# Nanobody variants against a YwqK family antitoxin

The nanobody covered a surface of β-strands and adjoining loops on a YwqK family antitoxin, part of a toxin-antitoxin system from Verrucomicrobiota. This surface mixed aromatic and aliphatic side chains with charged ones. Every structure and effect described here was computed by a predictive model, and none was measured.

Target sequence, possibly one domain of the protein: MKSLLVFFLMTSLPLLGAETKEVAIKSLQKRGEAGKQRHYLPDQNTPFTGKAVAYWHGGQKMTEISYKDGKRDGTKFHWYETGGKLSEINYKDGKHHGPLIAWNEFGQLRRKGTHVDGQMDGIWRNWYKGGQKENEATYIDGLMGTAIVWTPAGERCPETKVEDGNGIMVRYTEGGWPWLRITYRHGKMTGWRHFPPPPEEKSGPGEVTSVSPPPFQPFRLYCSSISLRPLRRL

Starting nanobody: QLQLVESGGGLVQAGGSMRLSCAASRNIENYLMGWHRQAPGKQRELVASILGDVPNYADSVKGRFTISRDNTKNTVYLQMNSLKVEDTAVYYCAAVDSFDKYDYWGQGTQVTVSS

Predicted starting complex, target first:
Amino acid sequence: MKSLLVFFLMTSLPLLGAETKEVAIKSLQKRGEAGKQRHYLPDQNTPFTGKAVAYWHGGQKMTEISYKDGKRDGTKFHWYETGGKLSEINYKDGKHHGPLIAWNEFGQLRRKGTHVDGQMDGIWRNWYKGGQKENEATYIDGLMGTAIVWTPAGERCPETKVEDGNGIMVRYTEGGWPWLRITYRHGKMTGWRHFPPPPEEKSGPGEVTSVSPPPFQPFRLYCSSISLRPLRRL
Amino acid sequence: QLQLVESGGGLVQAGGSMRLSCAASRNIENYLMGWHRQAPGKQRELVASILGDVPNYADSVKGRFTISRDNTKNTVYLQMNSLKVEDTAVYYCAAVDSFDKYDYWGQGTQVTVSS
């Protein structure tokens, strides 16, 4: 009740200088041709400058987006319902620009890197739950140059090798199973394959019959080109 | 935590076209996204999947179906052209998180191709 009233009042506020304040994200309208769209308040002919927000039903801020002249500019924040930060993503003139940081629900780093003019640039890192680094990759002008992958146990992935934007990257589940093998050429992903799940992950008596997921198989089991060769030194 | 909702199904004549949409409740950039289908009396099969901008297709739909994604709308599409009666099925959207071993599935949307 009170939260709904606050949203309505914020969506009706005029867009004046010092009062370029928070409005509800739902109140913004995209206008213009595709590729040139800007965000506006419903009764305004000038593009929105200020902050747009959304809240969890319990009153905790969920999202805050900064706008300048109808385009994202500045930091976009997301929070978990518990109040911990989920992400900080920077924008300039509607494009990703500057640091990107994301955390899991436990406050641990999940992803970190930088964009320049909408493209990934420099060193990018991802982590498993618990803080073990999952991968580290370099980017130049949005193209991957190198990649290193670790298992959740902290072991270097022997099959992952990307040099000068060419090679193979293998990704692991939190349980240590190599589930995805990705091919890169000239810094771009050009192909990928699933790996089948290990038999022991499915062998529990109640796991298969009593608590099965929906009546269909996980789609990753359909990758007919996946090799069953052991993941070892190559 | 990820919710997927399919839409766009219905009745269409053989030779026609249809586009399915899968709206996700969260950003899907890091997900392996896919479409599966299940025809009456048959096992569920993978139709198309996409990782980043790279699609994979079942042989039965290559050249007729196109999977695509719009990360700004958290949406995955399946454009189905030159539809055949054999394409009649319930179509399901699916996702696998690259950091999570759990699969996520939508409730499905019926596609019926009449001769």

Residues were numbered sequentially along each chain, without an antibody numbering scheme. In the starting model, the binder's CDR2 residues S49, L51, V54 and N56 gathered around target W192. Binder L32 in CDR1 touched target W179, W192 and H194, while V96 and S98 in CDR3 also lay against target W179.

## L32Y and L51M

The mutant carrying L32Y and L51M scored below the starting design. Binder L32 had rested on target W179, W192 and H194, and binder L51 on target L180, I182, M189 and W192. The mutant could not be placed reliably, so its contacts were unknown. A bulky tyrosine or a longer, more flexible methionine may have fitted these surfaces less well than leucine.

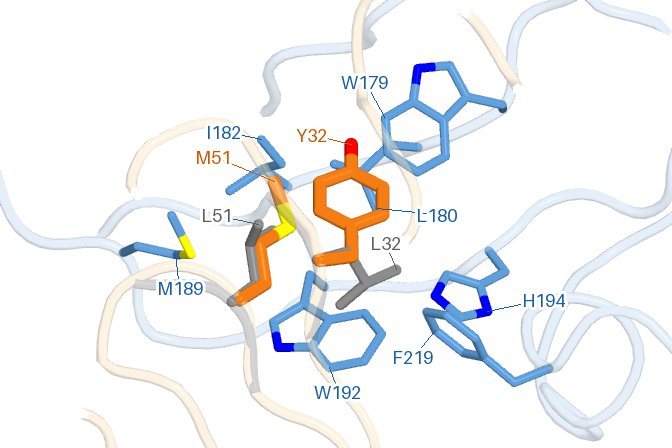
L32Y and L51M overlaid on the starting pose near target W179, L180, M189 and W192, with old side chains gray, new ones orange and target residues blue. Dashes in these pictures mark polar contacts in a single prediction; the text counts only contacts that most of the models share.

## S49F and V54L

Predicted binding was reduced by S49F with V54L, and the starting design was kept. Both original CDR2 residues had touched target W192. Binder V54 had also formed a backbone hydrogen bond to it and lain against target M189 and T190. No dependable binding mode emerged for the mutant, but since both mutations added bulk, crowding around the tryptophan was a plausible cause.

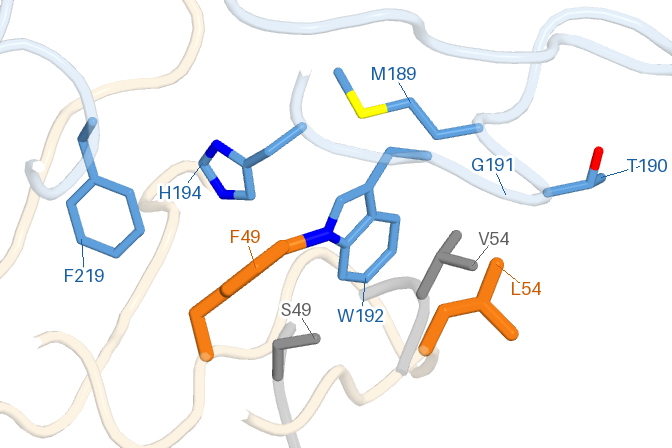
S49F and V54L with target M189, T190, G191 and W192.

## L51N and V96W

Combining L51N with V96W reduced predicted binding relative to the start. Asparagine put a polar amide where binder L51 had met a hydrophobic patch. Tryptophan put a large ring where binder V96 had fitted against target W179 and F219. Either could have disturbed the interface, and the mutant's position was too uncertain to tell which.

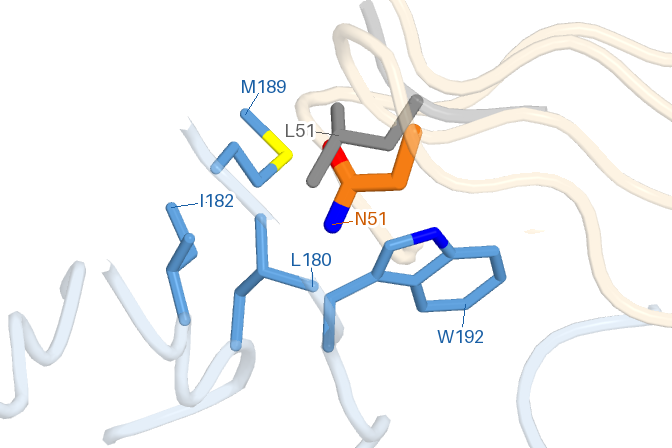
L51N overlaid on the starting pose beside target L180, I182, M189 and W192.

## L51V and K101N

The L51V and K101N mutant scored below the start, which remained the best design so far. The model gave it no trustworthy placement. Binder K101 in CDR3 had lacked a consistent partner, so the likelier cause was the valine, still hydrophobic but perhaps too short to span the patch around target L180 and M189.

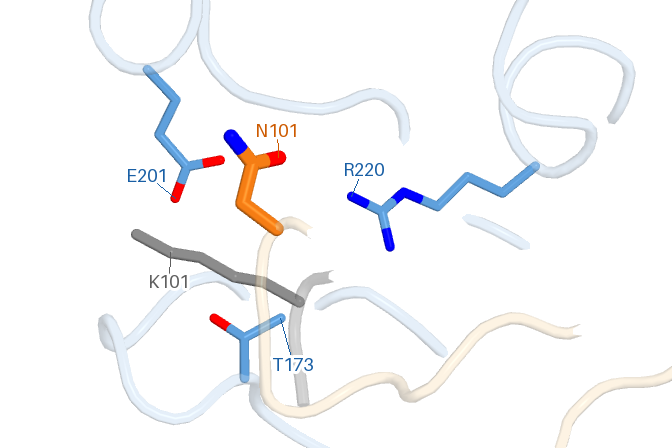
K101N overlaid on the starting pose with target T173, E201 and R220.

## L32I and D103E

With L32I and D103E, predicted binding improved, and this mutant became the best design so far. Binder I32 kept the leucine's contacts with target W179, W192 and H194. In CDR3, D103 had touched target P218, whereas E103 had no regular partner. The nanobody shifted, separating binder L51 from target I182 and binder F99 from target N126.

The β-branched isoleucine may have suited the aromatic surface better. The contacts did not explain the gain, however, and neither mutation could be credited alone.

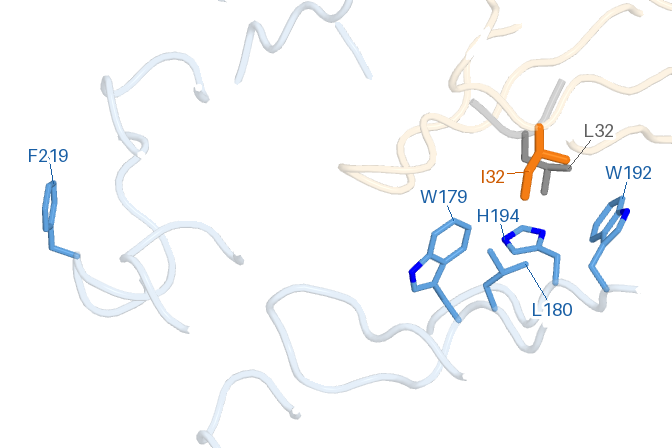
L32I among target W179, L180, W192 and H194.

## K101Y and E103R

Adding K101Y and E103R to the new best design left predicted binding essentially unchanged, and neither was carried forward. Binder K101 had by now been touching target T173. In a shifted pose, the broader tyrosine kept that contact and also reached target W179 and P197. Binder R103, replacing an unengaged glutamate, only grazed target H194, P197 and T209. The added contacts brought no net benefit.

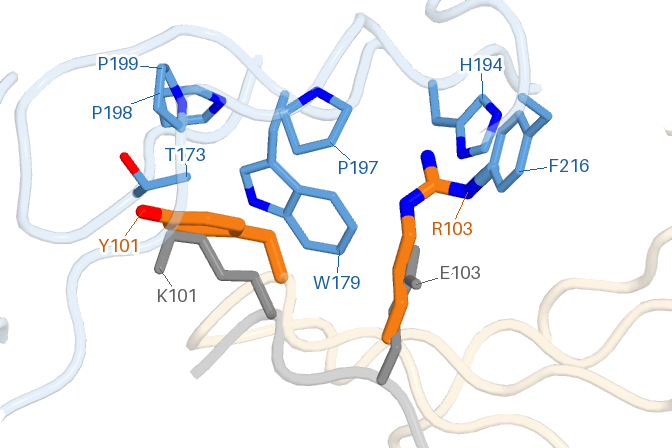
K101Y and E103R near target T173, W179, H194 and P197.

## V96E and E103D

The mutant with V96E and E103D scored about level with the best design so far and was set aside. Binder V96 had leaned on target H194, while E96 lay against both target W179 and H194 and hydrogen-bonded to them. Binder position 103 had no lasting contact with either acid. As the pose moved, target L180 lost binder L51 and gained I32. The new hydrogen bonds may only have repaid the cost of drawing a carboxylate out of water.

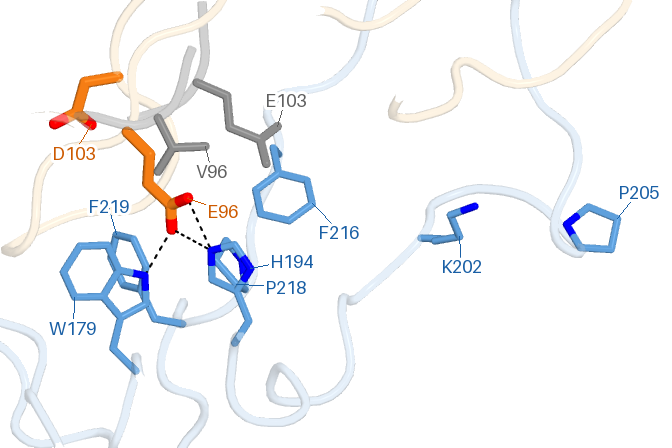
V96E and E103D with target W179, H194, K202 and P218.

## L51D and D100T

L51D together with D100T sharply reduced predicted binding. Binder L51 had covered target L180, M189 and W192, and D100 in CDR3 had formed a salt bridge with target R110. No reliable complex was predicted for the mutant. A charge facing the hydrophobic patch was probably costly, and losing the salt bridge may have added to the damage.

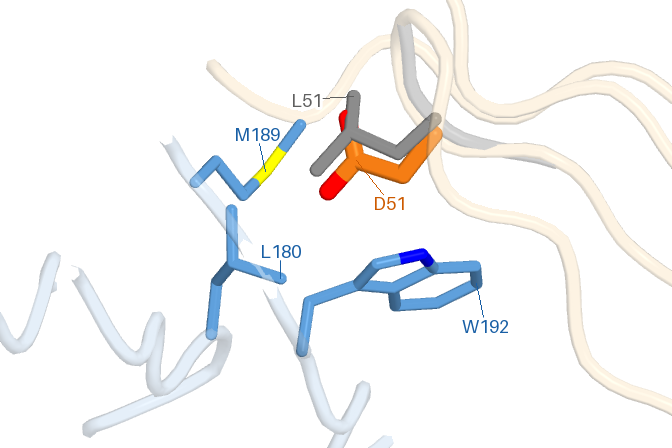
L51D overlaid on the earlier pose beside target L180, M189 and W192.

## D97E and Y102H

The CDR3 pair D97E and Y102H scored far below the best design so far. Neither original residue had held a stable contact with the target, and the mutant's placement was unresolved, so contacts offered no explanation. An effect on the shape of the loop was one possibility.

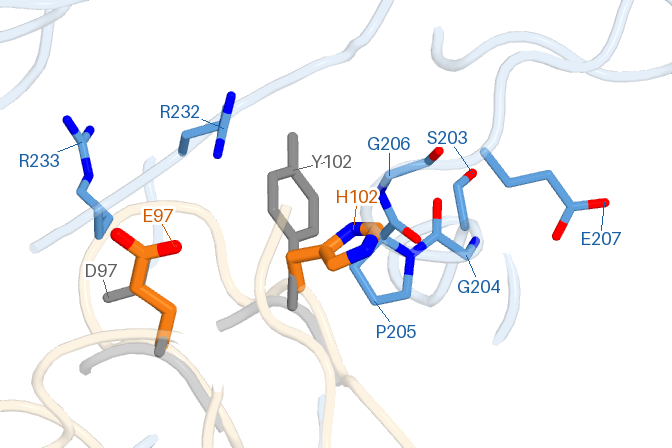
D97E and Y102H overlaid on the earlier pose near target S203 to E207, R232 and R233.

## N56S and D97I

Predicted binding was greatly reduced when N56S was paired with D97I. Binder N56 had rested against target W192 and hydrogen-bonded to its backbone, while binder D97 had no steady partner. Serine may have been too short to keep that bond, or isoleucine may have constrained CDR3 unfavorably. Without a credible structure for the mutant, both remained conjecture.

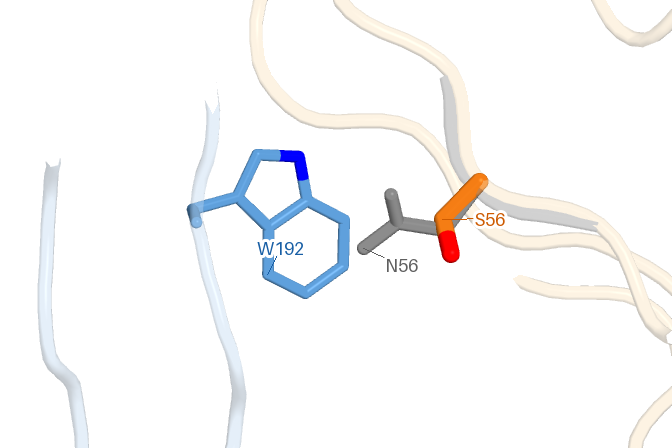
N56S overlaid on the earlier pose next to target W192.

## I32N and I50V

The I32N and I50V mutant scored far below the best design so far. Binder I32 had supplied a nonpolar surface for target W179, W192 and H194, whereas I50 in CDR2 had only brushed W192. The new contacts could not be established. Placing polar asparagine against the aromatic rings seemed the more likely problem, although valine could have altered the support for CDR2.

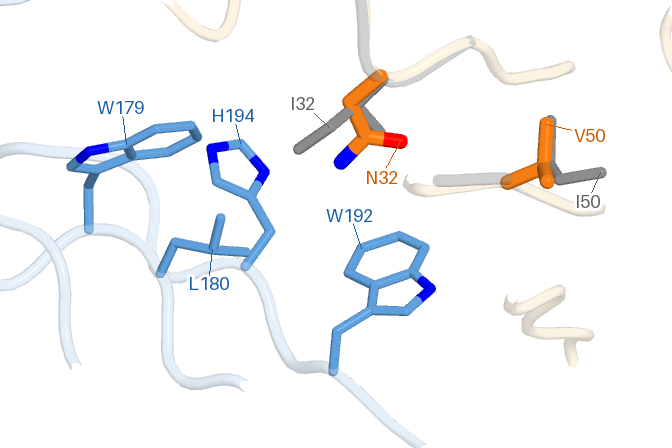
I32N and I50V overlaid on the earlier pose with target W179, L180, W192 and H194.

## D97G and S98L

D97G with S98L greatly improved predicted binding, and both joined L32I and D103E in the best design so far. Binder G97 lightly touched target W179, where the aspartate had made no regular contact. Binder S98 had lain against W179, but L98 instead made a backbone hydrogen bond to target R171.

The pose shifted, and binder F99 regained target N126. Binder K101 left target T173 to form a salt bridge with target E134 and a hydrogen bond to the backbone of target Y172. Glycine's flexibility may have let CDR3 settle differently and engage these neighbors, but the two mutations were not tested separately.

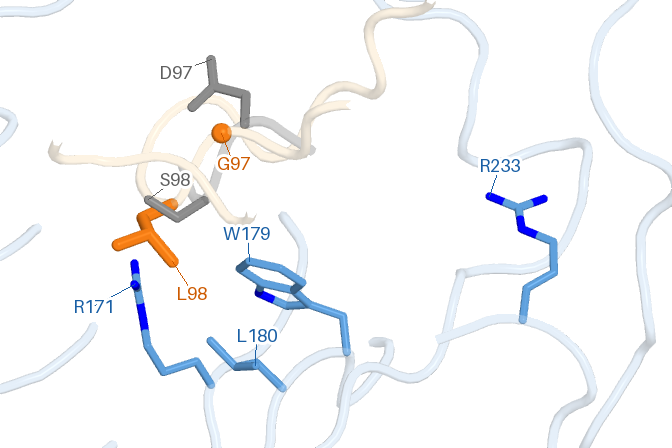
D97G and S98L near target R171, W179 and L180.

## L98D and E103Q

Introducing L98D and E103Q into that design reduced predicted binding. Binder D98 formed a salt bridge with target R171 in place of the backbone hydrogen bond. Binder E103 had by then paired with target K202, and neutral Q103 gave this up, merely skimming target H194. In the altered pose, binder F99 lost target R111 and N126, and binder K101 lost target E134. The new salt bridge apparently did not make up for losses along the loop.

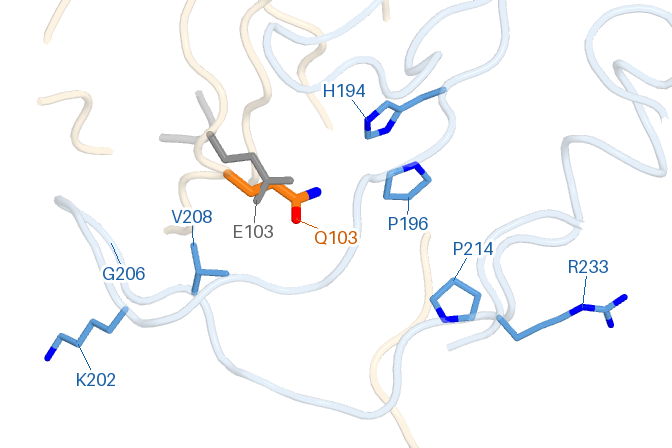
E103Q with target H194, P196 and K202.

## I32W and L51K

A large reduction in predicted binding followed I32W and L51K. Binder I32 had sat against target W179 and W192, and binder L51 against target L180, M189 and W192. The model found no convincing arrangement for the mutant. Tryptophan may have been too large for the first site, and lysine's charge poorly suited to the second.

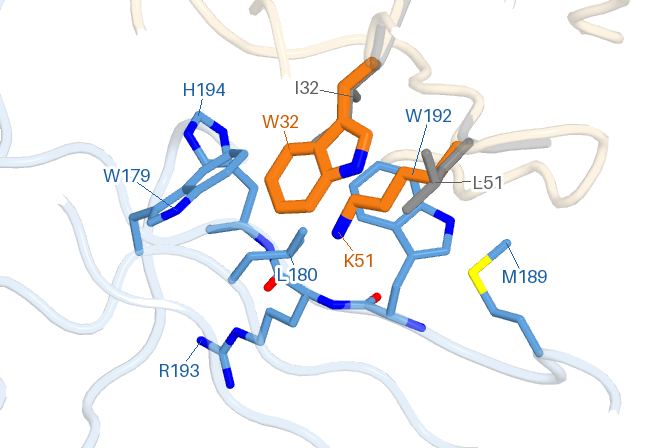
I32W and L51K overlaid on the earlier pose among target W179, L180, M189 and W192.

## F99L and Y104A

The mutant combining F99L and Y104A scored below the best design so far and was not kept. The ring of binder F99 had lain against target R111, N126 and R171, whereas leucine only just reached target R110 and R111. Binder position 104 had no persistent contact before or after.

As the nanobody moved, its K101 traded target E134 and Y172 for T173, and its framework W105 lost target P214. A flat ring probably suited the arginine and asparagine side chains better, though Y104 may also have supported the loop.

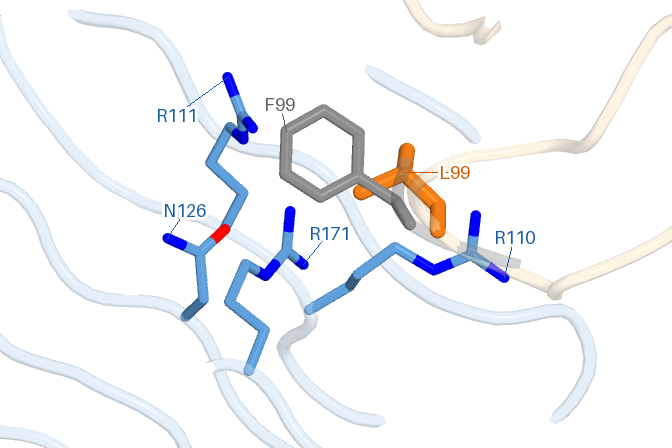
F99L with target R110, R111, N126 and R171.

## L32I, D97G, S98L and D103E together

The best design overall carried L32I, D97G, S98L and D103E. It scored far above the start, and its interface was predicted with confidence.

Final nanobody: QLQLVESGGGLVQAGGSMRLSCAASRNIENYIMGWHRQAPGKQRELVASILGDVPNYADSVKGRFTISRDNTKNTVYLQMNSLKVEDTAVYYCAAVGLFDKYEYWGQGTQVTVSS

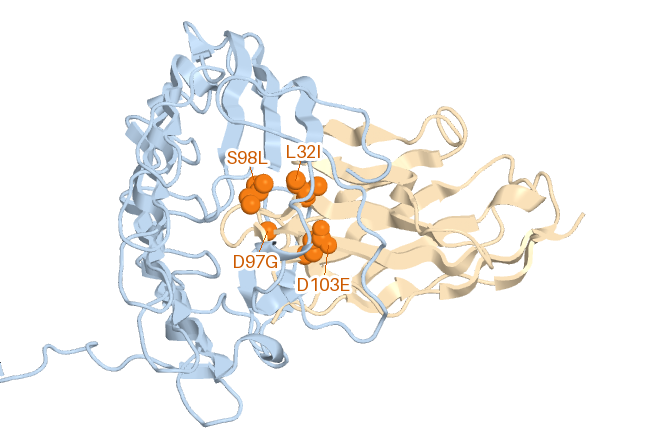
The whole final complex, with the target pale blue, the binder pale orange and side chains that differ from the start shown as orange spheres.

## What the predictions favored

The predictions favored medium-sized aliphatic side chains on the target's hydrophobic strands: binder I32 against target W179 and W192, and binder L51 against target L180, M189 and W192. Around that same W192, the best design kept a small S49, a compact V54 and the hydrogen-bonding amide of N56. Binder V96 covered target W179 and H194, where glutamate was also tolerated alongside E103D.

At the charged part of the site, the favored CDR3 combined G97 and L98 with an aromatic F99 against target R111, N126 and R171. Complementary charges paired binder K101 with target E134 and E174, and binder E103 with target K202. Binder Y102 hydrogen-bonded to target K129, while framework R44 and W105 met the target loop from S212 to P214.

The predictions argued against replacing binder L51, putting large aromatic or polar residues at position 32, enlarging 49 and 54 together, shortening N56 or removing the ring at 99. Mutants with glutamate or isoleucine at 97 also fared badly. Each of these warnings came from paired mutations, so the blame on any single position remained an inference. Extra contacts alone were a poor guide, since several mutants gained them with no improvement in predicted binding.